This opening case is a minibinder of 73 residues, designed against a Roadblock/LAMTOR2 domain-containing protein from bacteria.

Target sequence: MYDEVHEILYELDRSKGVLGSLVVSEDGMLIASDLKVDMDEEVVAALGATIVRRFREALSRIGGDPFIEGFIEASGGNLLFSQAGPNVLIVLTERGINIGFARLKIEEARRKIEEVLK

Starting binder, the first baseline: MTLEEIEEALEALEDLIDRAADSKRNRVVFDVDDDDDGINPIKKIRIYAAGGTSISFVASPGGFYIKKNSSSR

Predicted structure:
């Protein structure tokens, strides 16, 4: 199960400009990761979970519909978040990637992760 | 992308959410303190929910422009 999730991340991370990806539980536990950069993956997981909680707070103020995806475009790269059942797929990318293409690849990975883990 | 940049993104998001909660406007103005490098690390934040609900924060001079959409699709 978790080996399959790592394989899904590995394949996603082959996309041009992807620096790595993680699957994190709603409480911040690292389920799987494939990071190409030198970062503490458990710290990244905790920060990512906190960001998603803040995404949910922002959405709750305008309708209360459940979170699906979030994007942060920064000067040093991008963070992309996608809800995968009870978990969140987090993807780190370089600057200047094709966001639309990345969203398609992430949606493919999200569906597979949700299937494997449910 | 670095851990520091991720931490900065979280801090920016928290500040924007707090300011957006208190504002009836579509724009948040920061207290601009230029003692830093003058680099705004966050360009855009977009958050999507089911039913077509979304919120966006887009960097602009001196702050962020906020766009909210609660329409179902």
């Amino acid at each position: 199960m978790y080996d399959e999730v790592h394989e899904i991340l590995y394949e996603l991370d082959r996309s041009k400009g992807v620096l790595g990806s993680l699957v994190v539980s709603e409480d911040g536990m690292l389920i799987a990761s494939d990071l190409k950069v030198d970062m503490d993956e458990e710290v990244v997981a905790a920060l990512g979970a906190t960001i998603v909680r803040r995404f949910r707070e922002a959405l709750s103020r305008i309708g209360g519909d459940p979170f699906i995806e979030g994007f942060i475009e920064a000067s040093g790269g991008n963070l992309l978040f996608s809800q995968a059942g009870p978990n969140v797929l987090i993807v780190l990318t370089e600057r200047g990637i094709n966001i639309g293409f990345a969203r398609l690849k992430i949606e493919e990975a999200r569906r597979k992760i949700e299937e494997v883990l449910k | 992308m670095t851990l520091e940049e991720i931490e900065e993104a979280l801090e920016a998001l928290e500040d924007l959410i707090d300011r957006a909660a208190d504002s009836k406007r579509n724009r948040v103005v920061f207290d601009v303190d230029d003692d830093d490098d003058g680099i705004n690390p966050i360009k855009k934040i977009r958050i999507y929910a089911a039913g077509g609900t979304s919120i966006s924060f887009v960097a602009s001079p001196g702050g962020f422009y906020i766009k909210k959409n609660s329409s179902s699709r």

In these notes, structures and binding effects alike are computational inferences, not observations.

## Variant 1: helix 1, positions 3, 9 and 13

Introduced into the binder, the substitutions L to I at position 3, A to L at position 9 and L to K at position 13 gave a predicted affinity that was badly compromised. The baseline stayed as it was. In the baseline, binder L13 packed on target I51, R54 and F55; K13 had no lasting contact with the target. Binder I3 kept V43 and V44 and added M39, while L9 kept I72 and added A74. A plausible reason for the loss is that a charged lysine replaced a greasy side chain at a nonpolar patch, though the three substitutions were not separated.

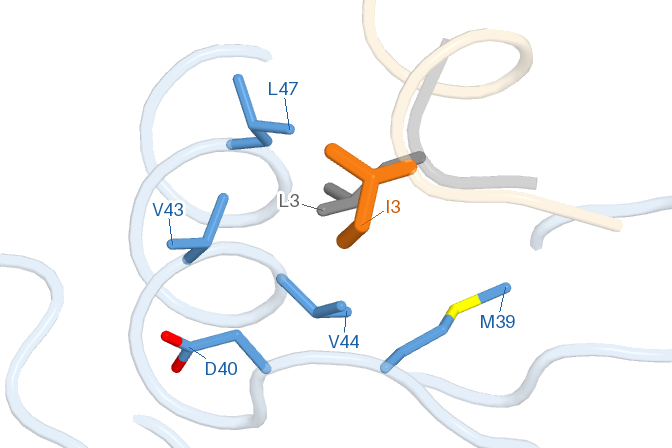
Close-up of L to I at binder position 3, with the old side chain in gray, the new one in orange and target residues M39, D40, V43, V44 and L47 in blue. Only one of the repeated predictions is pictured each time, with dashes for its possible hydrogen bonds; the text follows the consensus of the predictions, so the two can differ.

## Variant 2: strand 2, position 44

If K to E at position 44 were tested, it should come out level with the baseline, by prediction. It was not carried forward. Binder K44 lay along target E73, joined to it by paired backbone hydrogen bonds, and its side chain rested there too. E44 kept the backbone pairing but placed a negative charge near another negative charge. The retained backbone bonds may explain why the charge reversal cost so little.

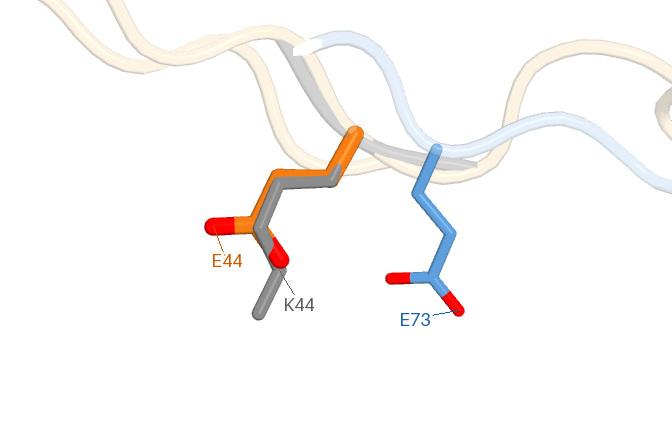
Close-up of K to E at binder position 44, with target residue E73.

## Variant 3: helix 1, position 17

The variant with I to L at position 17 was predicted to keep the affinity of the baseline, which remained in place. Binder I17 packed on target R54 and A58, and its backbone hydrogen-bonded to R61. L17 did all of this as well. The two side chains are isomers, equal in size and both nonpolar, so a near-neutral result is unsurprising.

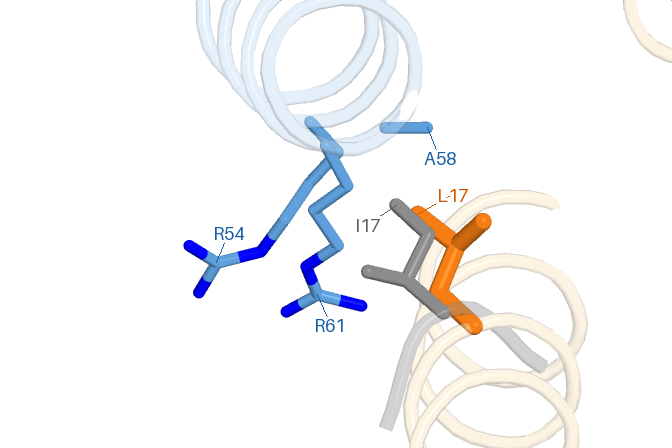
Close-up of I to L at binder position 17, with target residues R54, A58 and R61.

## Variant 4: strand 2 and the loop after it, positions 48 and 51

Record for Y to K at position 48 with G to D at position 51. Predicted outcome: a plain gain of affinity. Both substitutions entered the new baseline. Binder K48 kept the backbone hydrogen bonds to target I68 and E69 and the packing on E69, but gave up Y48's contact with F71. At position 51, glycine had no lasting contact; D51 packed on target G64 and D65, and its side chain hydrogen-bonded to the backbone of D65. That new polar contact may have helped, but the pair was never split, so neither substitution can claim the gain.

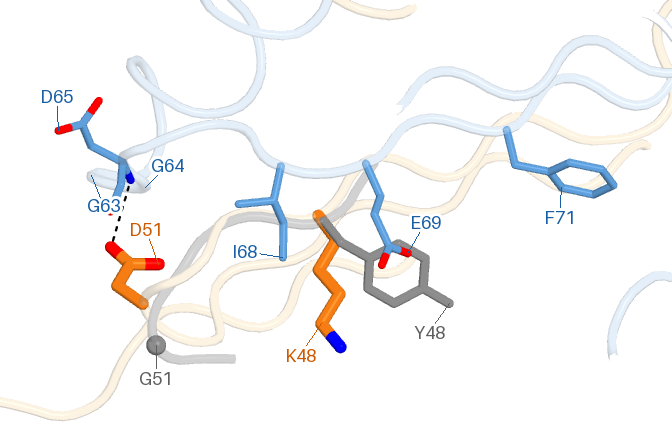
Close-up of Y to K at binder position 48 and G to D at binder position 51, with target residues G63, G64, D65, I68, E69 and F71.

## Variant 5: positions 3, 40 and 55

Introduced into the binder, L to M at position 3, N to D at position 40 and I to F at position 55 gave a predicted affinity that was compromised. None was kept. Binder M3, on helix 1, still packed on target M39 and V43, exchanging L47 for D40 and V44. At the end of helix 2, N40 had only grazed target S75, and D40 lost even that. On strand 3, F55 kept A58 and I62 but lost L59. The bulkier, flat phenylalanine may have fitted this nonpolar site less well, though the other two changes could also have contributed.

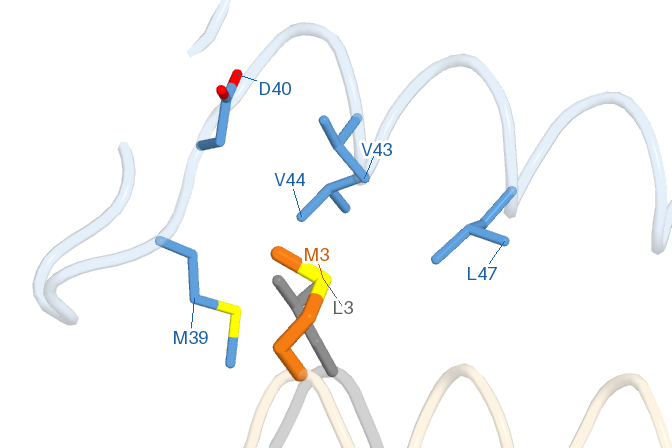
Close-up of L to M at binder position 3, with target residues M39, D40, V43, V44 and L47.

## Variant 6: helix 1, position 9

If A to V at position 9 were tested, it should come out ahead of the baseline, according to the predictions. V9 was carried forward. Both the old and the new side chain packed on target I72. Elsewhere the contacts shifted: binder K44 gained target F71, while M1 lost its backbone hydrogen bonds with G76, I6 lost L79 and L13 lost R54. Since this substitution stood alone, the predicted gain belongs to it, perhaps because valine offers isoleucine more nonpolar surface than alanine does.

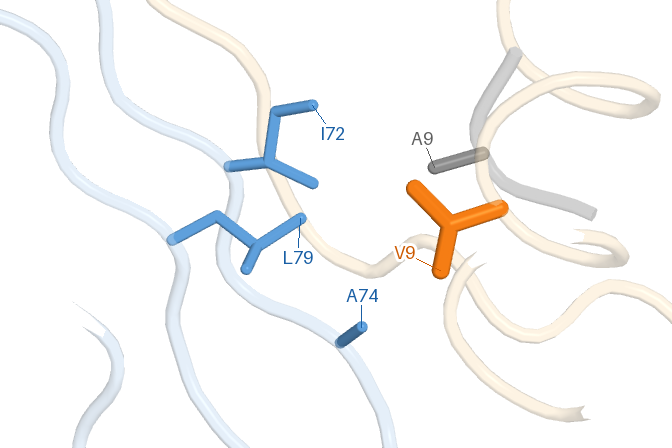
Close-up of A to V at binder position 9, with target residues I72, A74 and L79.

## Variant 7: strand 2, positions 43 and 46

The variant with K to N at position 43 and R to E at position 46 was predicted to hold the affinity of the baseline, which was left unchanged. Binder N43 kept its backbone pairing with target E73 and added a further hydrogen bond to it. Binder R46 had sat near target R103, positive beside positive; E46 formed a salt bridge there instead, with the backbone pairing to F71 intact. The charge match looked better on paper, yet no net benefit was predicted, and the contacts do not say why.

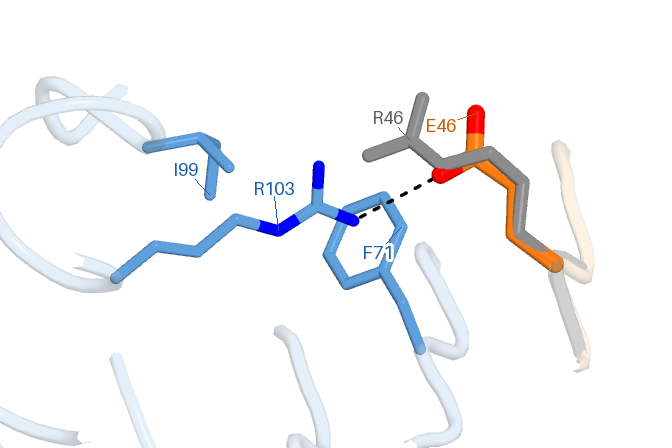
Close-up of R to E at binder position 46, with target residues F71, I99 and R103.

## Variant 8: positions 13, 21 and 43

Record for L to N at position 13, A to V at position 21 and K to N at position 43. Predicted outcome: loss of affinity. The baseline stood. On helix 1, binder L13 had packed on target I51 and F55; N13 left both and touched I72. Nearby, V21 kept R61 and added A58, while N43 gained a hydrogen bond to E73. Those additions did not rescue the variant. The likeliest weak point is the polar asparagine in a nonpolar setting, although the bundle leaves this unproven.

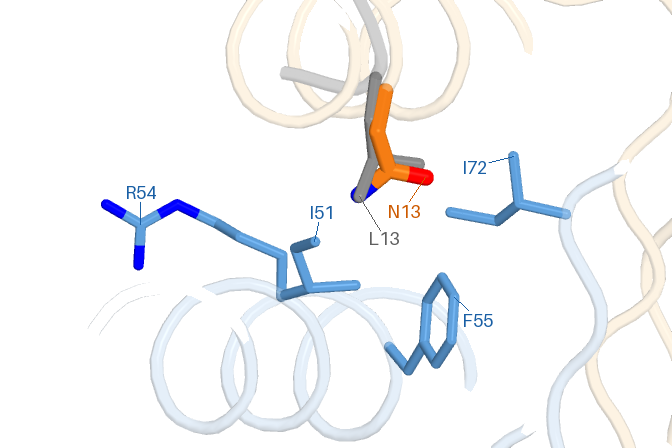
Close-up of L to N at binder position 13, with target residues I51, R54, F55 and I72.

## Variant 9: positions 17 and 68

Introduced into the binder, I to L at position 17 together with K to I at position 68 gave a predicted affinity that was conserved. Neither was adopted. This time binder L17 kept target R54 but lost A58 and the backbone hydrogen bond to R61. On strand 4, I68 packed on target I62 just as K68 had. Small gains elsewhere, with binder I42 reaching I72 and I45 reaching F55, may have offset the losses.

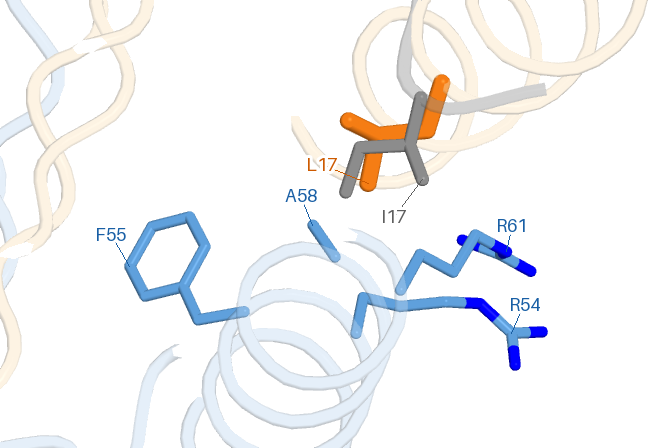
Close-up of I to L at binder position 17, with target residues R54, F55, A58 and R61.

## Variant 10: positions 21, 53 and 55

If A to V at position 21, T to S at position 53 and I to Y at position 55 were tested together, they should come out far behind the baseline, by prediction. All three were dropped. On helix 1, V21 merely brushed target R61. On strand 3, S53 lost the packing T53 had made on I62 and G64, and Y55 kept L59 and I62 but lost A58. Tyrosine brings a polar hydroxyl and extra bulk to a nonpolar site, a possible cause that this combination cannot confirm.

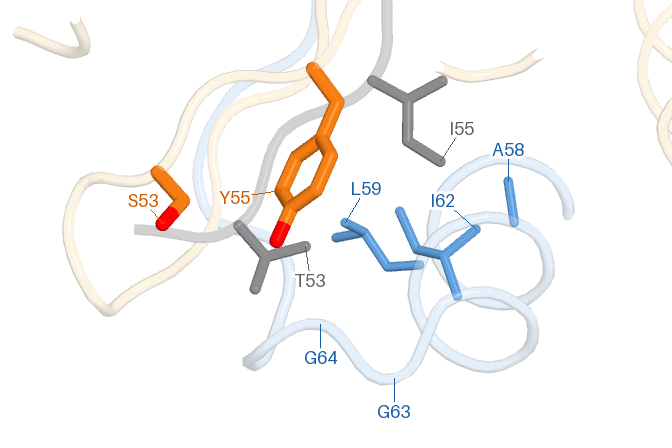
Close-up of I to Y at binder position 55 and T to S at binder position 53, with target residues A58, L59, I62, G63 and G64.

## Variant 11: positions 3, 13 and 48

The variant with L to K at position 3, L to Y at position 13 and K to R at position 48 was predicted to lose a great deal of affinity. The baseline was retained. Binder K3 held on to target V43 but lost M39 and V44. Y13 kept F55, gave up I51, and gained packing on R54 and a side-chain hydrogen bond to that residue's backbone. R48 added a salt bridge with E69, still close to the like charge of R103. One reasonable suspect is the charged lysine among the target's nonpolar residues at position 3, but the effects remain entangled.

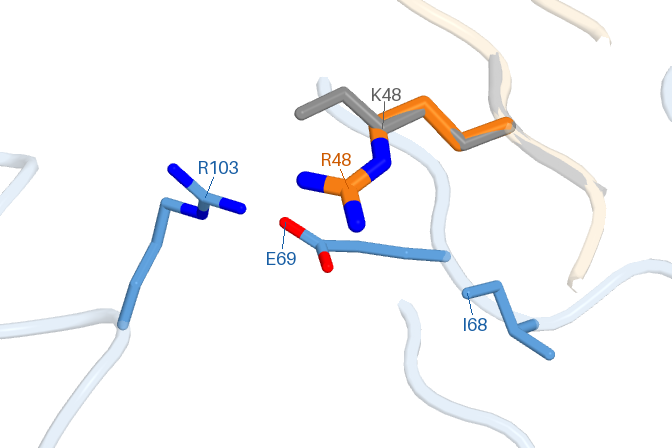
Close-up of K to R at binder position 48, with target residues I68, E69 and R103.

## Variant 12: strand 2, position 45

Record for I to E at position 45. Predicted outcome: a large loss of affinity. The substitution was not kept. Binder I45 had packed on target I72. With E45, the modelling no longer settled on a trustworthy placement of the binder, so there are no new contacts to interpret. Here a single substitution was responsible, and putting a negative charge where a nonpolar side chain had met isoleucine is a sensible explanation.

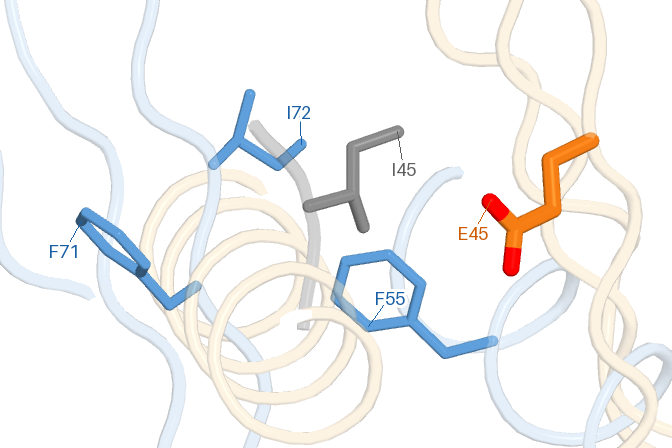
Close-up of I to E at binder position 45, the variant laid onto the earlier design's pose, with target residues F55, F71 and I72.

## Variant 13: helix 1, position 22

Introduced into the binder, D to S at position 22 gave a predicted affinity that was conserved. The baseline did not change. Neither D22 nor S22 had a lasting contact with the target; the one recorded shift was binder K44 losing its packing on target F71. A position facing away from the partner would be expected to tolerate such a swap.

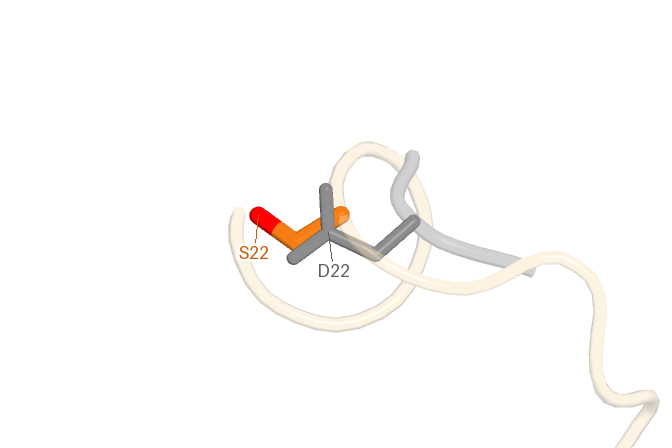
Close-up of D to S at binder position 22, where no target residue is close enough to be drawn.

## Variant 14: positions 1, 18 and 21

If M to A at position 1, D to A at position 18 and A to Y at position 21 were tested, they should come out behind the baseline, the predictions suggest. None went forward. Binder M1, in the leading loop, had packed on target G76, G77, N78 and L79; A1 made only glancing contacts. On helix 1, D18 had formed a salt bridge with target R54, which alanine cannot do. Y21 still packed on R61. Lost side-chain contact at positions 1 and 18 may account for the drop, in shares that cannot be assigned.

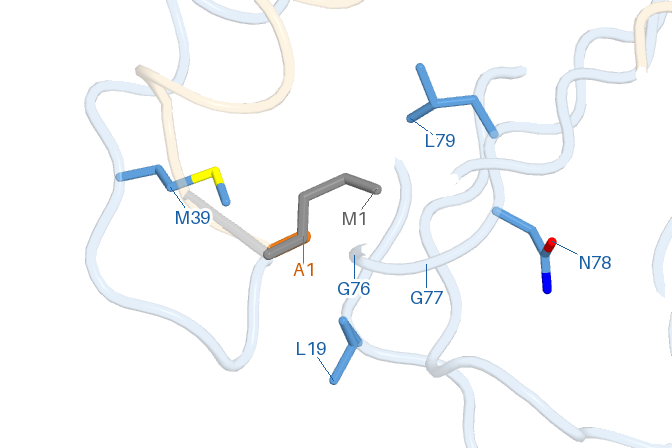
Close-up of M to A at binder position 1, with target residues L19, M39, G76, G77, N78 and L79.

## Variant 15: strand 2, positions 43 and 48

The variant with K to E at position 43 and K to A at position 48 was predicted to match the affinity of the baseline, which stayed put. Binder E43 kept the backbone pairing with target E73, now with like charges close together, but gained a salt bridge with R95. A48 kept the backbone bonds to I68 and E69 while losing the side-chain packing on E69. The surviving backbone bonds may have buffered both changes.

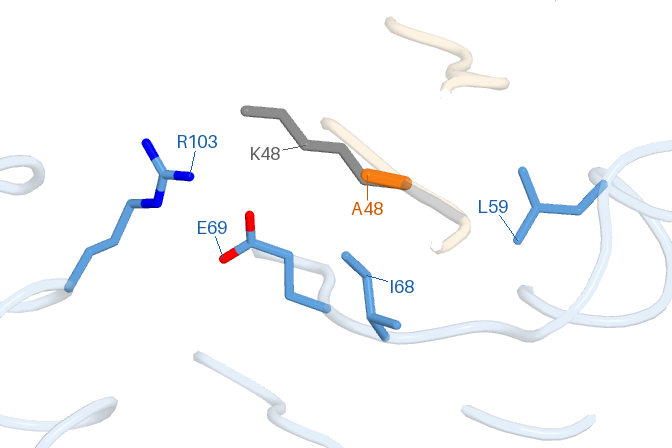
Close-up of K to A at binder position 48, with target residues L59, I68, E69 and R103.

## Variant 16: positions 21, 22 and 41

Record for A to V at position 21, D to S at position 22 and P to L at position 41. Predicted outcome: a plain gain of affinity. All three joined the baseline. Binder V21 kept target R61 and added A58; S22 again touched nothing. At the end of helix 2, L41 kept the backbone pairing with target S75 and added another backbone hydrogen bond to it, consistent with leucine having the backbone N–H that proline lacks. Serine at position 22 had been neutral alone, so the gain more likely involves positions 21 and 41, in unknown proportions.

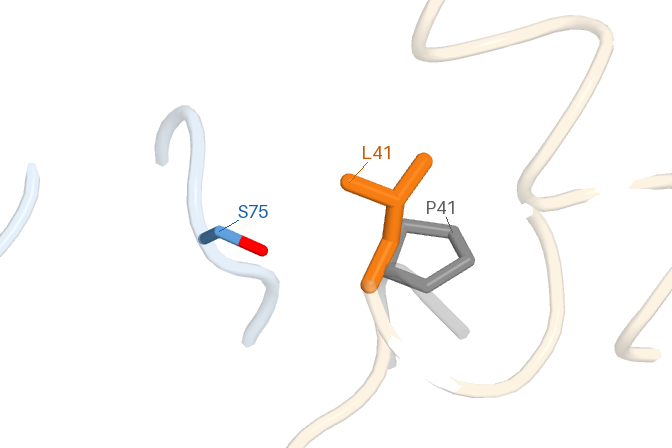
Close-up of P to L at binder position 41, with target residue S75.

## Variant 17: positions 10 and 47

Introduced into the binder, L to W at position 10 and I to M at position 47 gave a predicted affinity that was severely compromised. Both were discarded. On helix 1, W10 packed on target T50 and I51, as L10 had. On strand 2, M47 kept F55 and L59 but lost F67. Binder L3 also lost M39 and V44, and A49 lost L59. Tryptophan's much larger side chain may have disturbed the fit, but the pair was not tested apart.

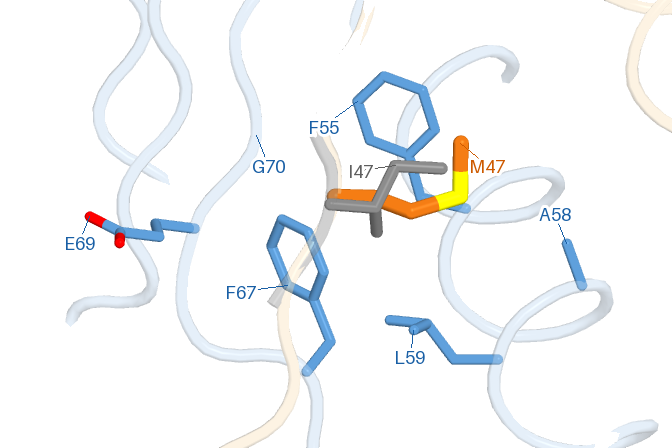
Close-up of I to M at binder position 47, with target residues F55, A58, L59, F67, E69 and G70.

## Variant 18: strand 3, position 53

If T to S at position 53 were tested, it should come out level with the baseline, as modelled. It was not adopted. Binder T53 had packed on target I62 and G64, whereas S53 only skimmed that area. Binder M1 regained N78 and I55 regained L59, which may have made up for the missing methyl group.

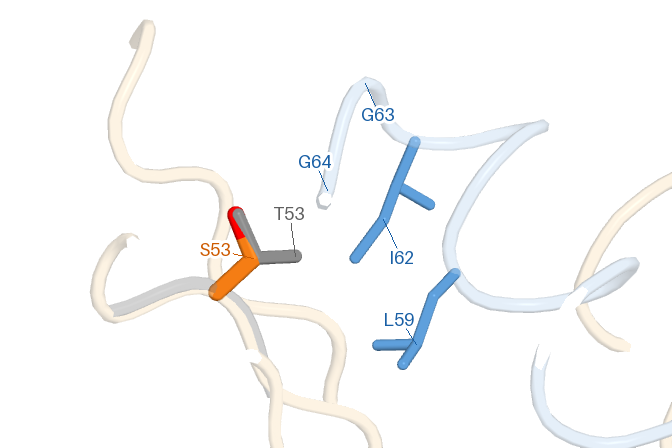
Close-up of T to S at binder position 53, with target residues L59, I62, G63 and G64.

## Variant 19: positions 13, 46 and 47

The variant with L to N at position 13, R to E at position 46 and I to A at position 47 was predicted to lose much of its affinity for the target. The baseline held. Binder N13 barely met the residues around it, including I51 and F55. E46 exchanged a like-charge clash with target R103 for a salt bridge. A47 kept F55 and L59 but lost F67. Reduced nonpolar contact at positions 13 and 47 is the likely reason, though their shares are unknown.

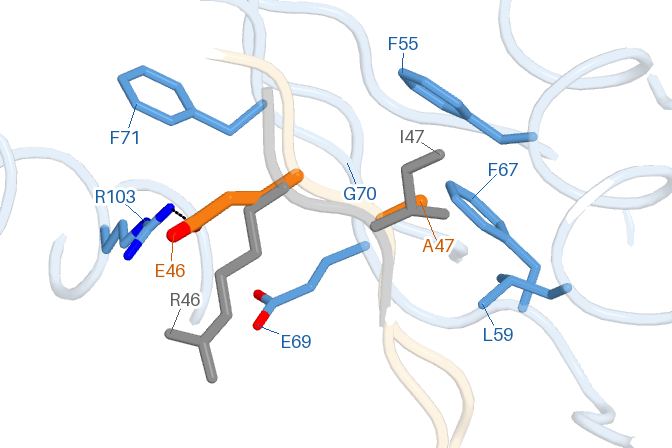
Close-up of I to A at binder position 47 and R to E at binder position 46, with target residues F55, L59, F67, E69, G70, F71 and R103.

## The final design

The best design overall was therefore the baseline set by variant 16, predicted to bind far better than the start. It carries V9, V21, S22, L41, K48 and D51.

Final binder: MTLEEIEEVLEALEDLIDRAVSSKRNRVVFDVDDDDDGINLIKKIRIKAADGTSISFVASPGGFYIKKNSSSR

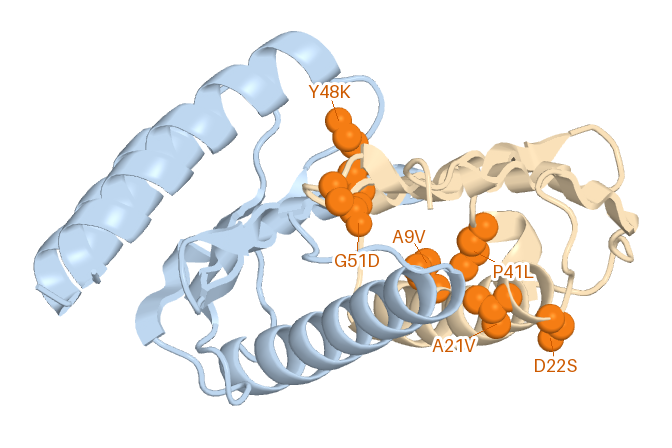
The whole final complex, with the target in pale blue, the binder in pale orange and the side chains that differ from the start as orange spheres.

## What this target wants from a binder

The predictions favor a nonpolar face on helix 1. Leucine at positions 3, 10 and 13 meets target V43, V44, T50, I51 and F55, and every bundle that replaced one of them fared worse, though none was tested alone. Valine at position 9, against I72, is the clearest single gain. Position 17 accepts isoleucine or leucine. Valine at position 21 appeared in both winning and losing bundles, so its value is unsettled.

On strands 2 and 3, keep isoleucine at position 45, where glutamate alone was predicted to be ruinous. Isoleucine is also the safer choice at positions 47 and 55, with the caution that their replacements were always bundled. Backbone pairing with target F71 and E73 lets positions 43, 44 and 46 tolerate varied polar or charged side chains, and better charge matching there brought no predicted gain. Position 48 seems similarly forgiving, since alanine passed without loss in a bundle.

At the edges, aspartate at position 51 and leucine at position 41 are worth keeping, although each arrived in company. Methionine at position 1 and aspartate at position 18 are best left alone for the same guarded reason. Above all, avoid putting charge or strong polarity where the binder meets the target's nonpolar residues.